Q: A tryptophan, with its broad, flat ring, is the most distinctive residue at this site on a WH1 domain-containing protein. The binder is an antibody Fv.

The target sequence is: MSSICQARATVMIYDDGSKKWLPAGTGPQAFSRVQIFHNPSNNAFRIVGRKMQTDQQVVINCPIVKGLKYNQATPNFHQWRDSRQVWGLNFGSKEDAALFANGMAHALDVINSMNDKPLQVRKHLVCCR

The starting design is: VH: QVQLQESGPGLVKPSETLSLTCTVSGFSLTIEMLHWVRQAPGKGLEWLGVIFLGTSTIYNTPFTSRLTISVDTSKNQFSLKLSSVTAADTAVYYCARQEQASLAHWGQGTLVTVSS VL: EIVLTQSPDFQSVTPKEKVTITCRASQSVFDFLHWYQQKPDQSPKLLIKHASILLSGIPSRFSGSGSGTDFTLTINSLEAEDAATYYCQQSDQLPLTFGQGTKLEIK

Folding the sequences together gives this model.
């Protein structure tokens, strides 16, 4: 597994009951290093975020799946949902936001292309083994 | 042009609710991170809380039971309510707009005195 | 919460001198450290963001440096209009916190 991008953001989870975004993880809201990891053996991608402080708490570990809709709600706040939660990233700069959005677009392009060409995907998987 | 202006009563009685509004122009209330900060006379700056995306709020721990920050988009305002005030809540209150990670734009401030 | 400690608390300086103000954080804030100027009866004014990025319209005599826990604001040739209180502020985590302030006076 290798990181294809990283950015600095606070990680948020949407609480539908209160209609508010809450910090992910425990403790005070703080910046995390949020990375997209790629496993080239199966083209799996994951979003992993760790608080930048010394405890390095993992606050998000989210697979990127086919059909994920990545919404850039504002230039600095991006959001998406999985089967359990609505995730948000509040970026510390527009440069970090753009970097992460580009990484997500790349990951989604690979995932969606893999499923749109099943014969070509089978050939690549056989070759990589 | 980004502008922020605080307004509200300058005098509030102890145990009552302090209520302030910040009237804004030059940006959208629903996409910005909007803060309240106060400064007791002769003292430093104290962060109270933030509202963003129109509804999401995070309050400084000492104020979580007394503080409400809200937005009224029809009036281009966001507001602060602080219940059960005492003399310790006497301060100049500022609204501020966050740009990136810093507080780039501030209102002029309004003094609120808590006294009988 | 992250405590920011400024030094000095107060400094009386002659015009044209170089002024250095320090800010120490109780834990790393990386580059999420910002500097504000506040003149009497005015709101704070952002001077420098992210430790070292000077805001548009701020005189080039102001500069900032540092990362992690130790930060410096420098005024290379002090002018009379620079008499004010200066605050550092971290945005690495909530609650946002400010240093206690450094008051500069001009002789």
């Amino acid at each position: 597994m290798s990181s294809i991008c990283q950015a600095r953001a606070t990680v948020m989870i949407y609480d539908d009951g209160s209609k508010k975004w809450l910090p992910a993880g425990t403790g005070p809201q703080a910046f995390s290093r949020v990375q997209i990891f790629h496993n080239p053996s199966n083209n799996a991608f994951r979003i992993v975020g760790r608080k930048m402080q010394t405890d390095q708490q993992v606050v998000i570990n989210c697979p990127i799946v086919k059909g994920l809709k990545y919404n850039q709600a504002t230039p600095n706040f991006h959001q998406w949902r999985d089967s359990r939660q609505v995730w948000g990233l509040n970026f510390g700069s527009k440069e970090d936001a753009a970097l992460f959005a580009n990484g997500m677009a790349h990951a989604l392009d690979v995932i969606n292309s893999m499923n749109d060409k099943p014969l070509q995907v089978r050939k690549h998987l056989v070759c990589c083994r | 042009q980004v502008q922020l202006q605080e307004s509200g009563p300058g005098l509030v009685k102890p145990s009552e609710t302090l209520s302030l509004t910040c009237t804004v122009s030059g940006f959208s209330l629903t996409i910005e991170m909007l803060h309240w900060v106060r400064q007791a006379p002769g003292k430093g700056l104290e962060w109270l809380g933030v509202i963003f995306l129109g509804t999401s709020t995070i309050y400084n721990t000492p104020f979580t039971s007394r503080l409400t920050i809200s937005v009224d988009t029809s009036k281009n305002q966001f507001s602060l309510k602080l219940s059960s005030v005492t003399a310790a809540d006497t301060a100049v209150y500022y609204c501020a707009r966050q740009e990136q990670a810093s507080l780039a734009h501030w209102g002029q401030g309004t003094l609120v005195t808590v006294s009988s | 919460e992250i405590v920011l400690t400024q030094s000095p608390d107060f400094q009386s300086v002659t015009p044209k001198e170089k002024v250095t103000i320090t800010c120490r954080a109780s834990q790393s804030v990386f580059d999420f450290l910002h500097w504000y100027q506040q003149k009497p009866d005015q709101s704070p004014k952002l001077l420098i963001k992210h430790a070292s990025i000077l805001l548009s319209g701020i005189p080039s005599r102001f500069s900032g440096s540092g990362s992690g826990t130790d930060f410096t604001l420098t005024i290379n040739s002090l002018e009379a209009e620079d008499a004010a209180t200066y605050y550092c502020q971290q945005s690495d985590q909530l609650p946002l916190t400010f240093g206690q302030g450094t008051k500069l006076e001009i002789k």

How should I read the comparisons?

A: Every structure and binding change here is a computed prediction, not a measurement. H: and L: mark the antibody's heavy and light chains, target residues have no prefix, and numbering runs sequentially along each chain. Each mutant is built on and compared with the baseline, the best design so far.

Q: H:Q100, in CDR-H3, rests against S93. Briefly, what does H:Q100G do to binding?

A: It greatly improves predicted binding and becomes the baseline. The glycine only grazes N76, F91, G92 and S93, and L:Q93 loses its packing on P28, so new contacts don't explain the gain. Removing the side chain may let the loop settle more comfortably.

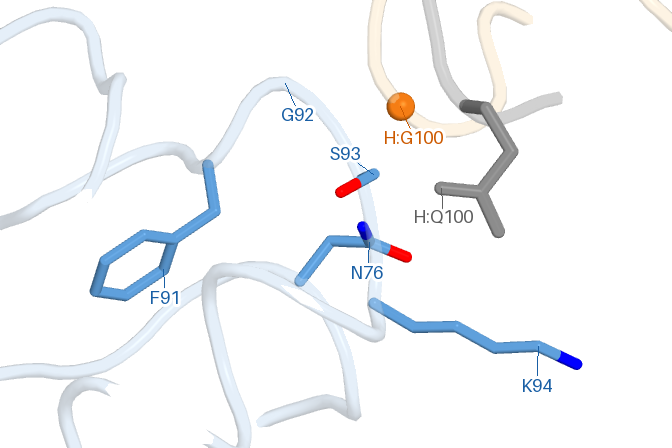
H:Q100G near N76, F91, G92, S93 and K94, with the old side chain gray, the new residue orange and target residues blue. Only one of the repeated predictions is pictured each time, with dashes for its possible hydrogen bonds; the text follows the consensus of the predictions, so the two can differ.

Q: H:F52 lies against M12 and the tryptophan, W21, while L:S91 just brushes F31. Should H:F52V+L:S91V be avoided?

A: Yes, predicted binding drops sharply, and no reliable pose emerges. Valine may fill the heavy-chain position poorly or crowd the light-chain one, but the two effects can't be separated.

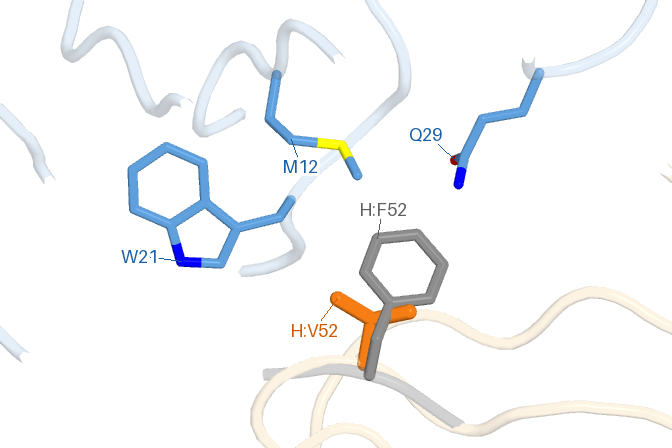
H:F52V overlaid on the baseline pose, with M12, W21 and Q29.

Q: L:F32 packs against R8, F31 and M52. L:L94 leans on Q29 and shares a backbone hydrogen bond with it. Does binding get worse or better with L:F32M+L:L94N?

A: Much worse, the prediction says. Methionine keeps R8 and F31 but loses M52, and asparagine keeps the backbone bond without the packing. The lost nonpolar contact probably outweighs a new hydrogen bond from the L:S28 backbone to Q53.

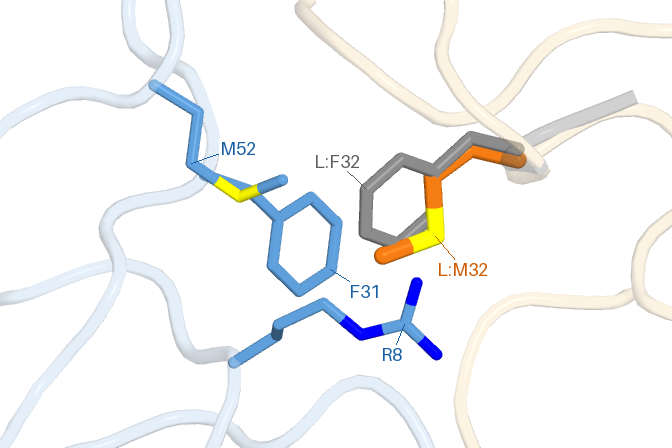
L:F32M beside R8, F31 and M52.

Q: H:L53 sits against W21 and F77, and L:F30 against M52. What is the effect of H:L53F+L:F30Y?

A: Next to none is predicted, so the baseline stays. Both new residues keep the same partners, and the tyrosine adds a hydrogen bond to the M52 backbone. That bond may only repay the cost of taking the hydroxyl out of water.

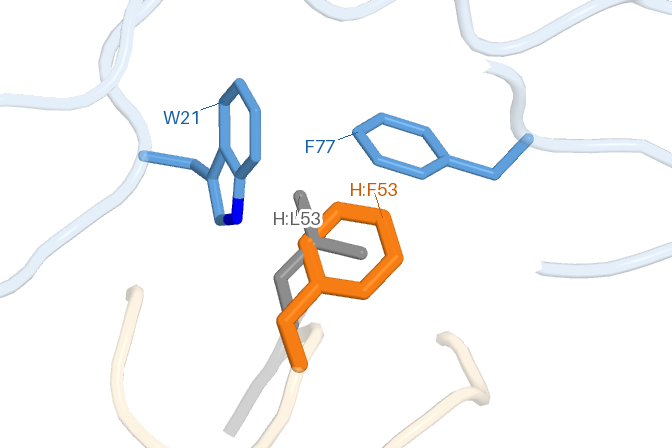
H:L53F next to W21 and F77.

Q: H:M33 scarcely reaches N90. L:D92 hydrogen-bonds to Q53 and pairs backbone to backbone with F31. Is H:M33Y+L:D92W one to avoid?

A: Yes, modelled binding is far weaker, with no dependable pose to inspect. Both mutations bring in large rings, so crowding at either position is plausible.

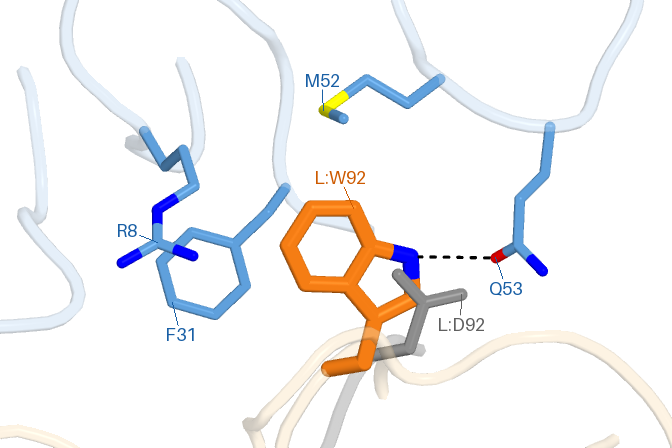
L:D92W with R8, F31, M52 and Q53.

Q: Returning to H:F52 and its contacts with M12 and W21, can you tell me whether H:F52Y binds worse or better?

A: Most likely neither: the prediction is about level, and the mutation isn't kept. Tyrosine packs against the same two residues, and its hydroxyl seems to add nothing useful.

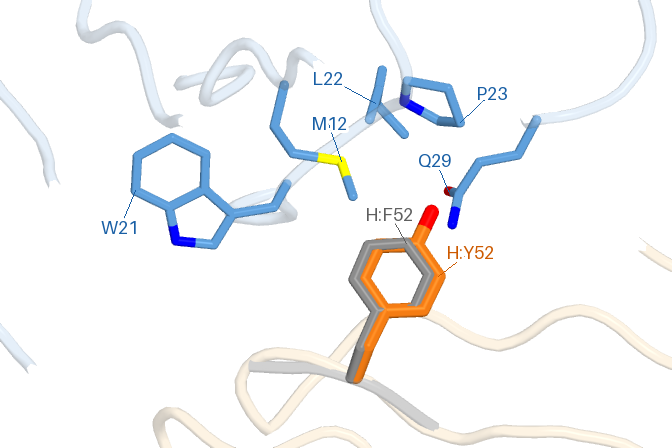
H:F52Y among M12, W21, L22, P23 and Q29.

Q: In CDR-H2, H:L53 contacts W21 and F77, and H:T55 hydrogen-bonds to the K19 backbone. What does H:L53P+H:T55P do to binding?

A: It severely impairs predicted binding. H:P53 hardly reaches the two rings, and H:P55 only skims K19 and K20, without the hydrogen bond. Proline restricts the backbone and has no amide hydrogen, so the pair may also distort the loop.

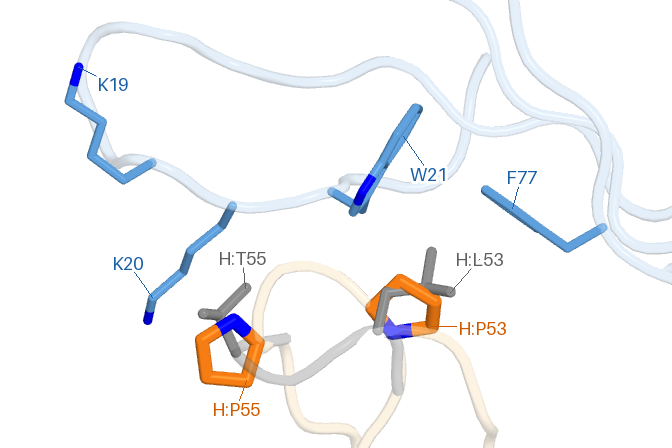
H:L53P+H:T55P near K19, K20, W21 and F77.

Q: L:F32 spans R8, F31 and M52, with L:S91 at the edge of F31. Should I avoid L:F32D+L:S91L?

A: Yes, computed binding falls steeply, and the pose is uncertain. Aspartate could in principle pair with R8, but it offers little surface to F31 and M52. The larger leucine may contribute to the loss too.

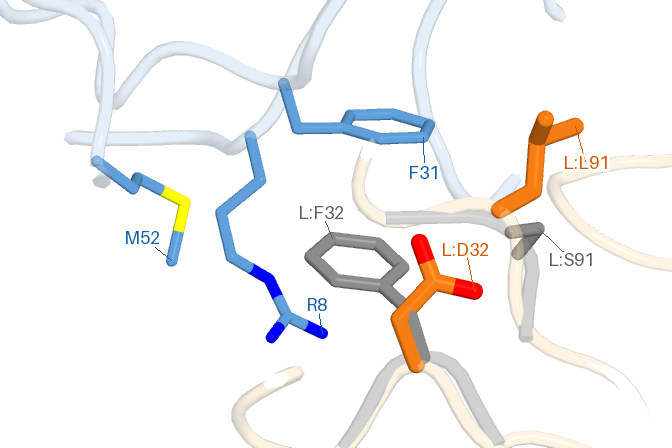
L:F32D+L:S91L overlaid on the baseline pose, with R8, F31 and M52.

Q: H:S56 hydrogen-bonds to the W21 backbone. Is H:S56T worse or better?

A: Neither, by the prediction, so serine stays. Threonine also carries a hydroxyl and keeps the bond, and its extra methyl group appears to matter little.

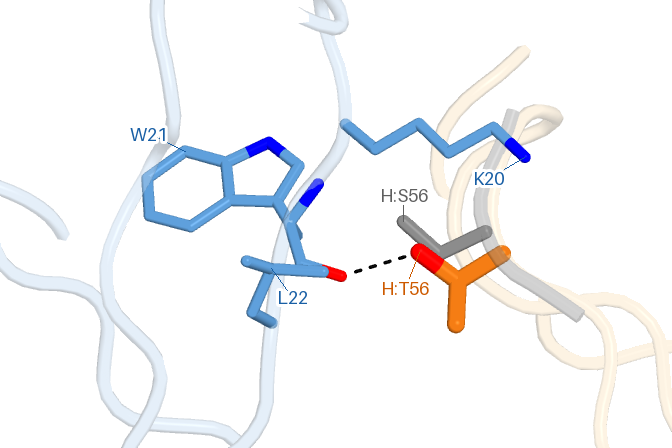
H:S56T alongside K20, W21 and L22.

Q: L:D31 forms a salt bridge with R8. In short, how does L:D31W affect binding?

A: It is predicted to impair it badly, and no trustworthy pose results. The likely reason is that tryptophan removes the negative charge facing R8 and puts considerable bulk in its place.

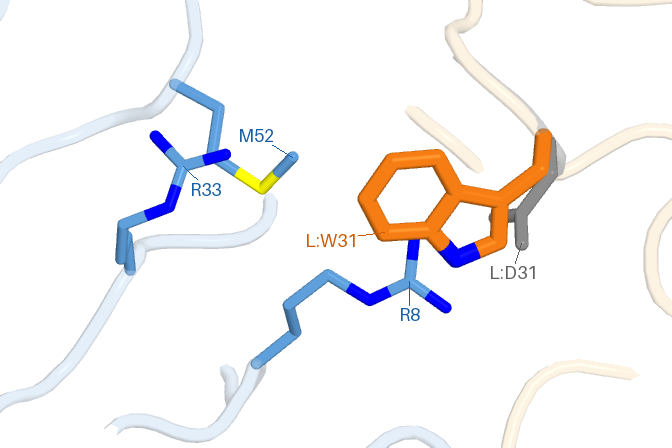
L:D31W overlaid on the baseline pose, with R8, R33 and M52.

Q: L:L94 holds Q29 through both packing and a backbone hydrogen bond. Should L:L94Y be avoided?

A: Yes, a large drop in binding is expected. The pose is too uncertain to assign contacts, but a long, rigid ring may not fit where leucine does, which could disturb the backbone pairing.

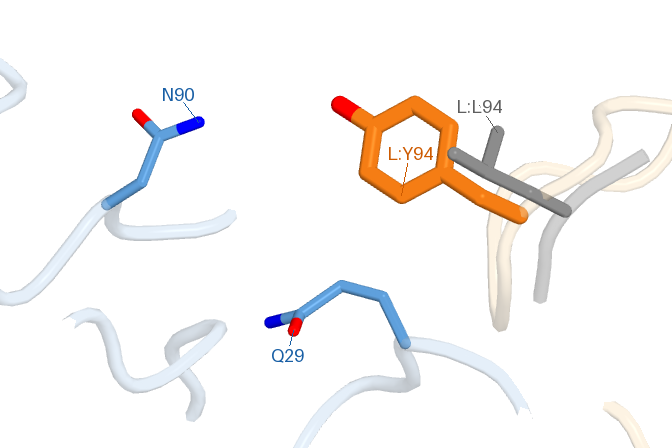
L:L94Y near Q29 and N90.

Q: H:A101 nestles against G92, and their backbones share a hydrogen bond. Does binding get worse or better with H:A101G?

A: Far worse in the prediction, with no convincing pose. Only a methyl group is removed, but it probably supplies close packing. A second glycine right after H:G100 may also leave the loop too flexible.

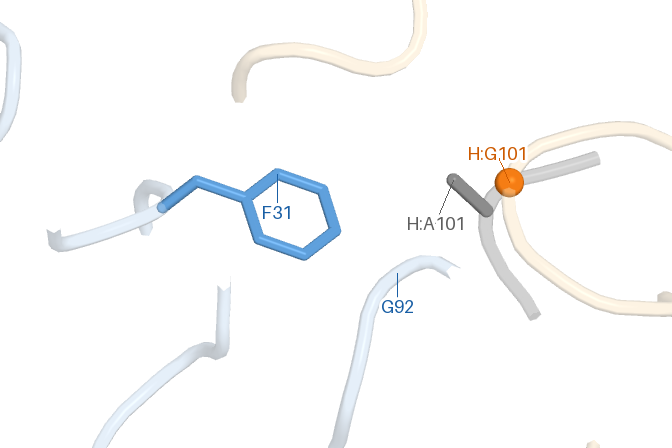
H:A101G beside F31 and G92.

Q: H:I31 rests on T74, and L:D92 bonds to Q53 and the F31 backbone. Briefly, what does H:I31N+L:D92L do?

A: It improves predicted binding, and both mutations enter the baseline. H:N31 still rests on T74. L:L92 keeps the backbone bond and gives up Q53, which now bonds to L:Q93. Leucine may suit the nonpolar surroundings of F31 and M52 better than a charge does, though neither mutation can take the credit alone.

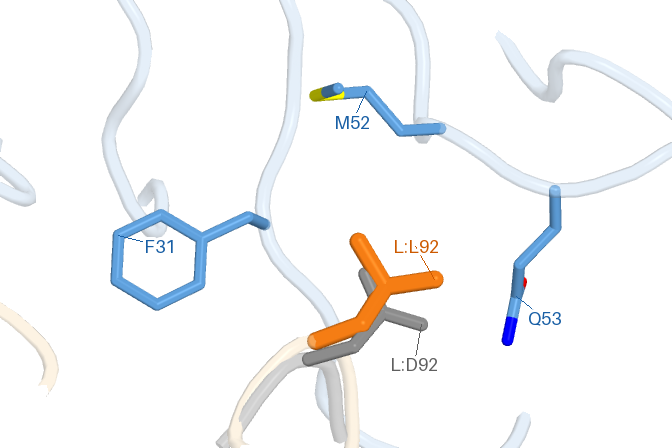
L:D92L with F31, M52 and Q53.

Q: H:S56 bonds to the W21 backbone, and H:G100 lightly touches N76, F91, G92 and S93. Is H:S56I+H:G100K one to avoid?

A: Yes, predicted binding drops. Isoleucine trades the hydrogen bond for packing on W21, while H:F52 and H:L53 both lose their packing there and H:F52 picks up N90. Lysine only brushes G92, S93 and E95. The looser hold around W21 may be responsible, as may the return of a long side chain to CDR-H3.

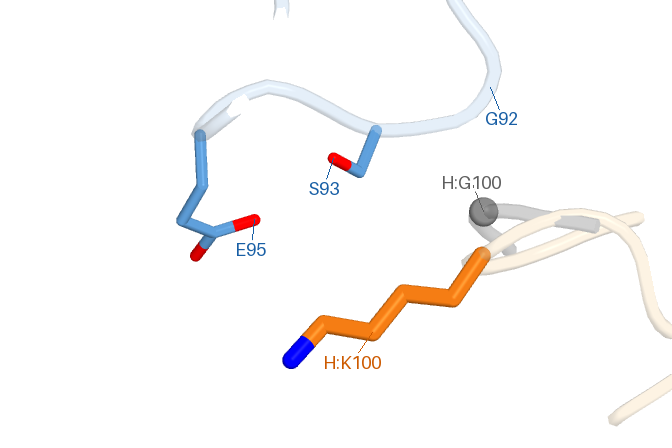
H:G100K near G92, S93 and E95, with the baseline overlaid on the mutant's pose.

Q: Given that L:F32 touches R8, F31 and M52, is binding worse or better with L:F32V alone?

A: Much worse, as modelled. Valine reaches only F31, and new packing of H:S56 on K20 and L:L92 on M52 doesn't compensate. This single mutation suggests that the position needs the ring's breadth to cover all three partners.

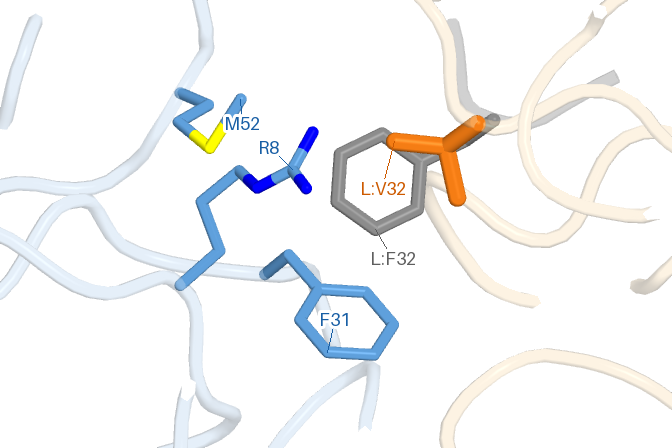
L:F32V next to R8, F31 and M52.

Q: H:L53 meets W21 and F77, and L:F32 has those same three partners. Should H:L53D+L:F32N be avoided?

A: Yes, expected binding is far weaker, and the complex has no reliable pose. Small polar groups replace hydrophobic side chains at two patches, probably sacrificing packing, although each mutation's share is unknown.

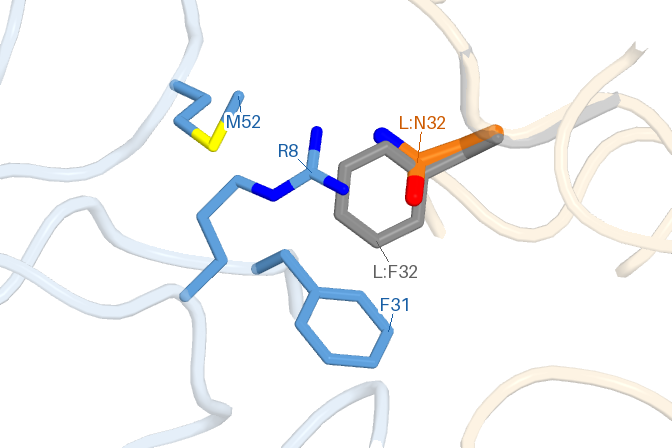
L:F32N overlaid on the baseline pose, with R8, F31 and M52.

Q: H:F52 lies against M12 and W21, while H:T55 now only grazes K19, K20 and W21. What does H:F52Q+H:T55Q do to binding?

A: It improves predicted binding, and the pair is carried forward. H:Q52 exchanges the ring's packing for a hydrogen bond to Q29, H:Q55 lies along K20, and H:M33 gains packing on N90. Glutamine's reach and polar tip may suit this part of the site, but the pair doesn't reveal which mutation matters more.

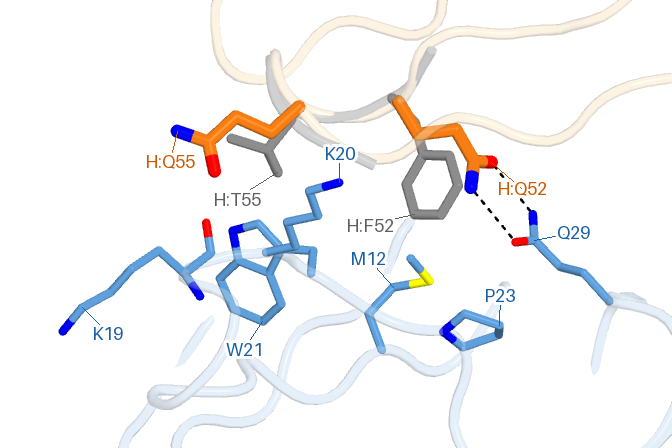
H:F52Q+H:T55Q among M12, K19, K20, W21, P23 and Q29.

Q: Which design ranks highest overall?

A: The one carrying H:I31N+H:F52Q+H:T55Q+H:Q100G+L:D92L. It is predicted to bind far better than the start, and its interface is modelled with confidence.

Its sequence is: VH: QVQLQESGPGLVKPSETLSLTCTVSGFSLTNEMLHWVRQAPGKGLEWLGVIQLGQSTIYNTPFTSRLTISVDTSKNQFSLKLSSVTAADTAVYYCARQEGASLAHWGQGTLVTVSS VL: EIVLTQSPDFQSVTPKEKVTITCRASQSVFDFLHWYQQKPDQSPKLLIKHASILLSGIPSRFSGSGSGTDFTLTINSLEAEDAATYYCQQSLQLPLTFGQGTKLEIK

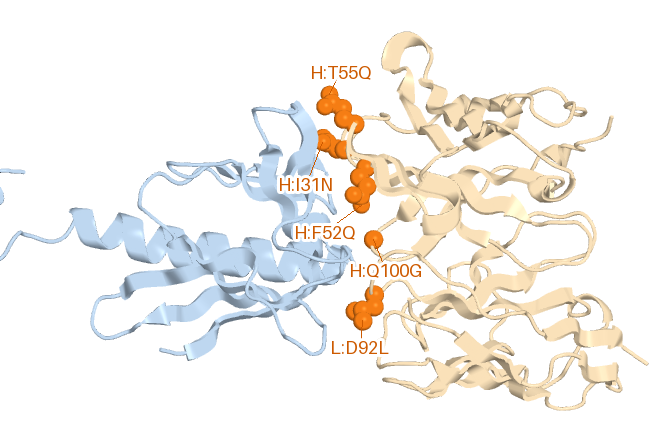
The whole final complex, with the target pale blue, the binder pale orange and side chains that differ from the start as orange spheres.

Q: What does this target want from a binder?

A: On the light chain, the predictions favor a broad aromatic ring at L:F32, covering R8, F31 and M52, beside a negative charge at L:D31 for R8. In CDR-L3 they favor moderately sized hydrophobic residues, L:L92 and L:L94, whose backbones pair with F31 and Q29.

On the heavy chain, they favor small residues near G92: H:G100 with no side chain, and H:A101 with its methyl group and backbone bond. In the best design, H:E99 also forms a salt bridge with K94, and L:H50 bonds to the G92 backbone. Around W21, they favor a hydrophobic residue at H:53, either leucine or phenylalanine, and a hydroxyl at H:56, either serine or threonine. H:52 needn't be aromatic, at least when it and H:55 are both glutamine.

They argue against shrinking L:F32, putting large rings at L:31 or L:94, and stripping the methyl from H:A101. Prolines or an aspartate at the CDR-H2 contacts and larger residues at L:91 also look unfavorable, though that evidence comes only from paired mutations.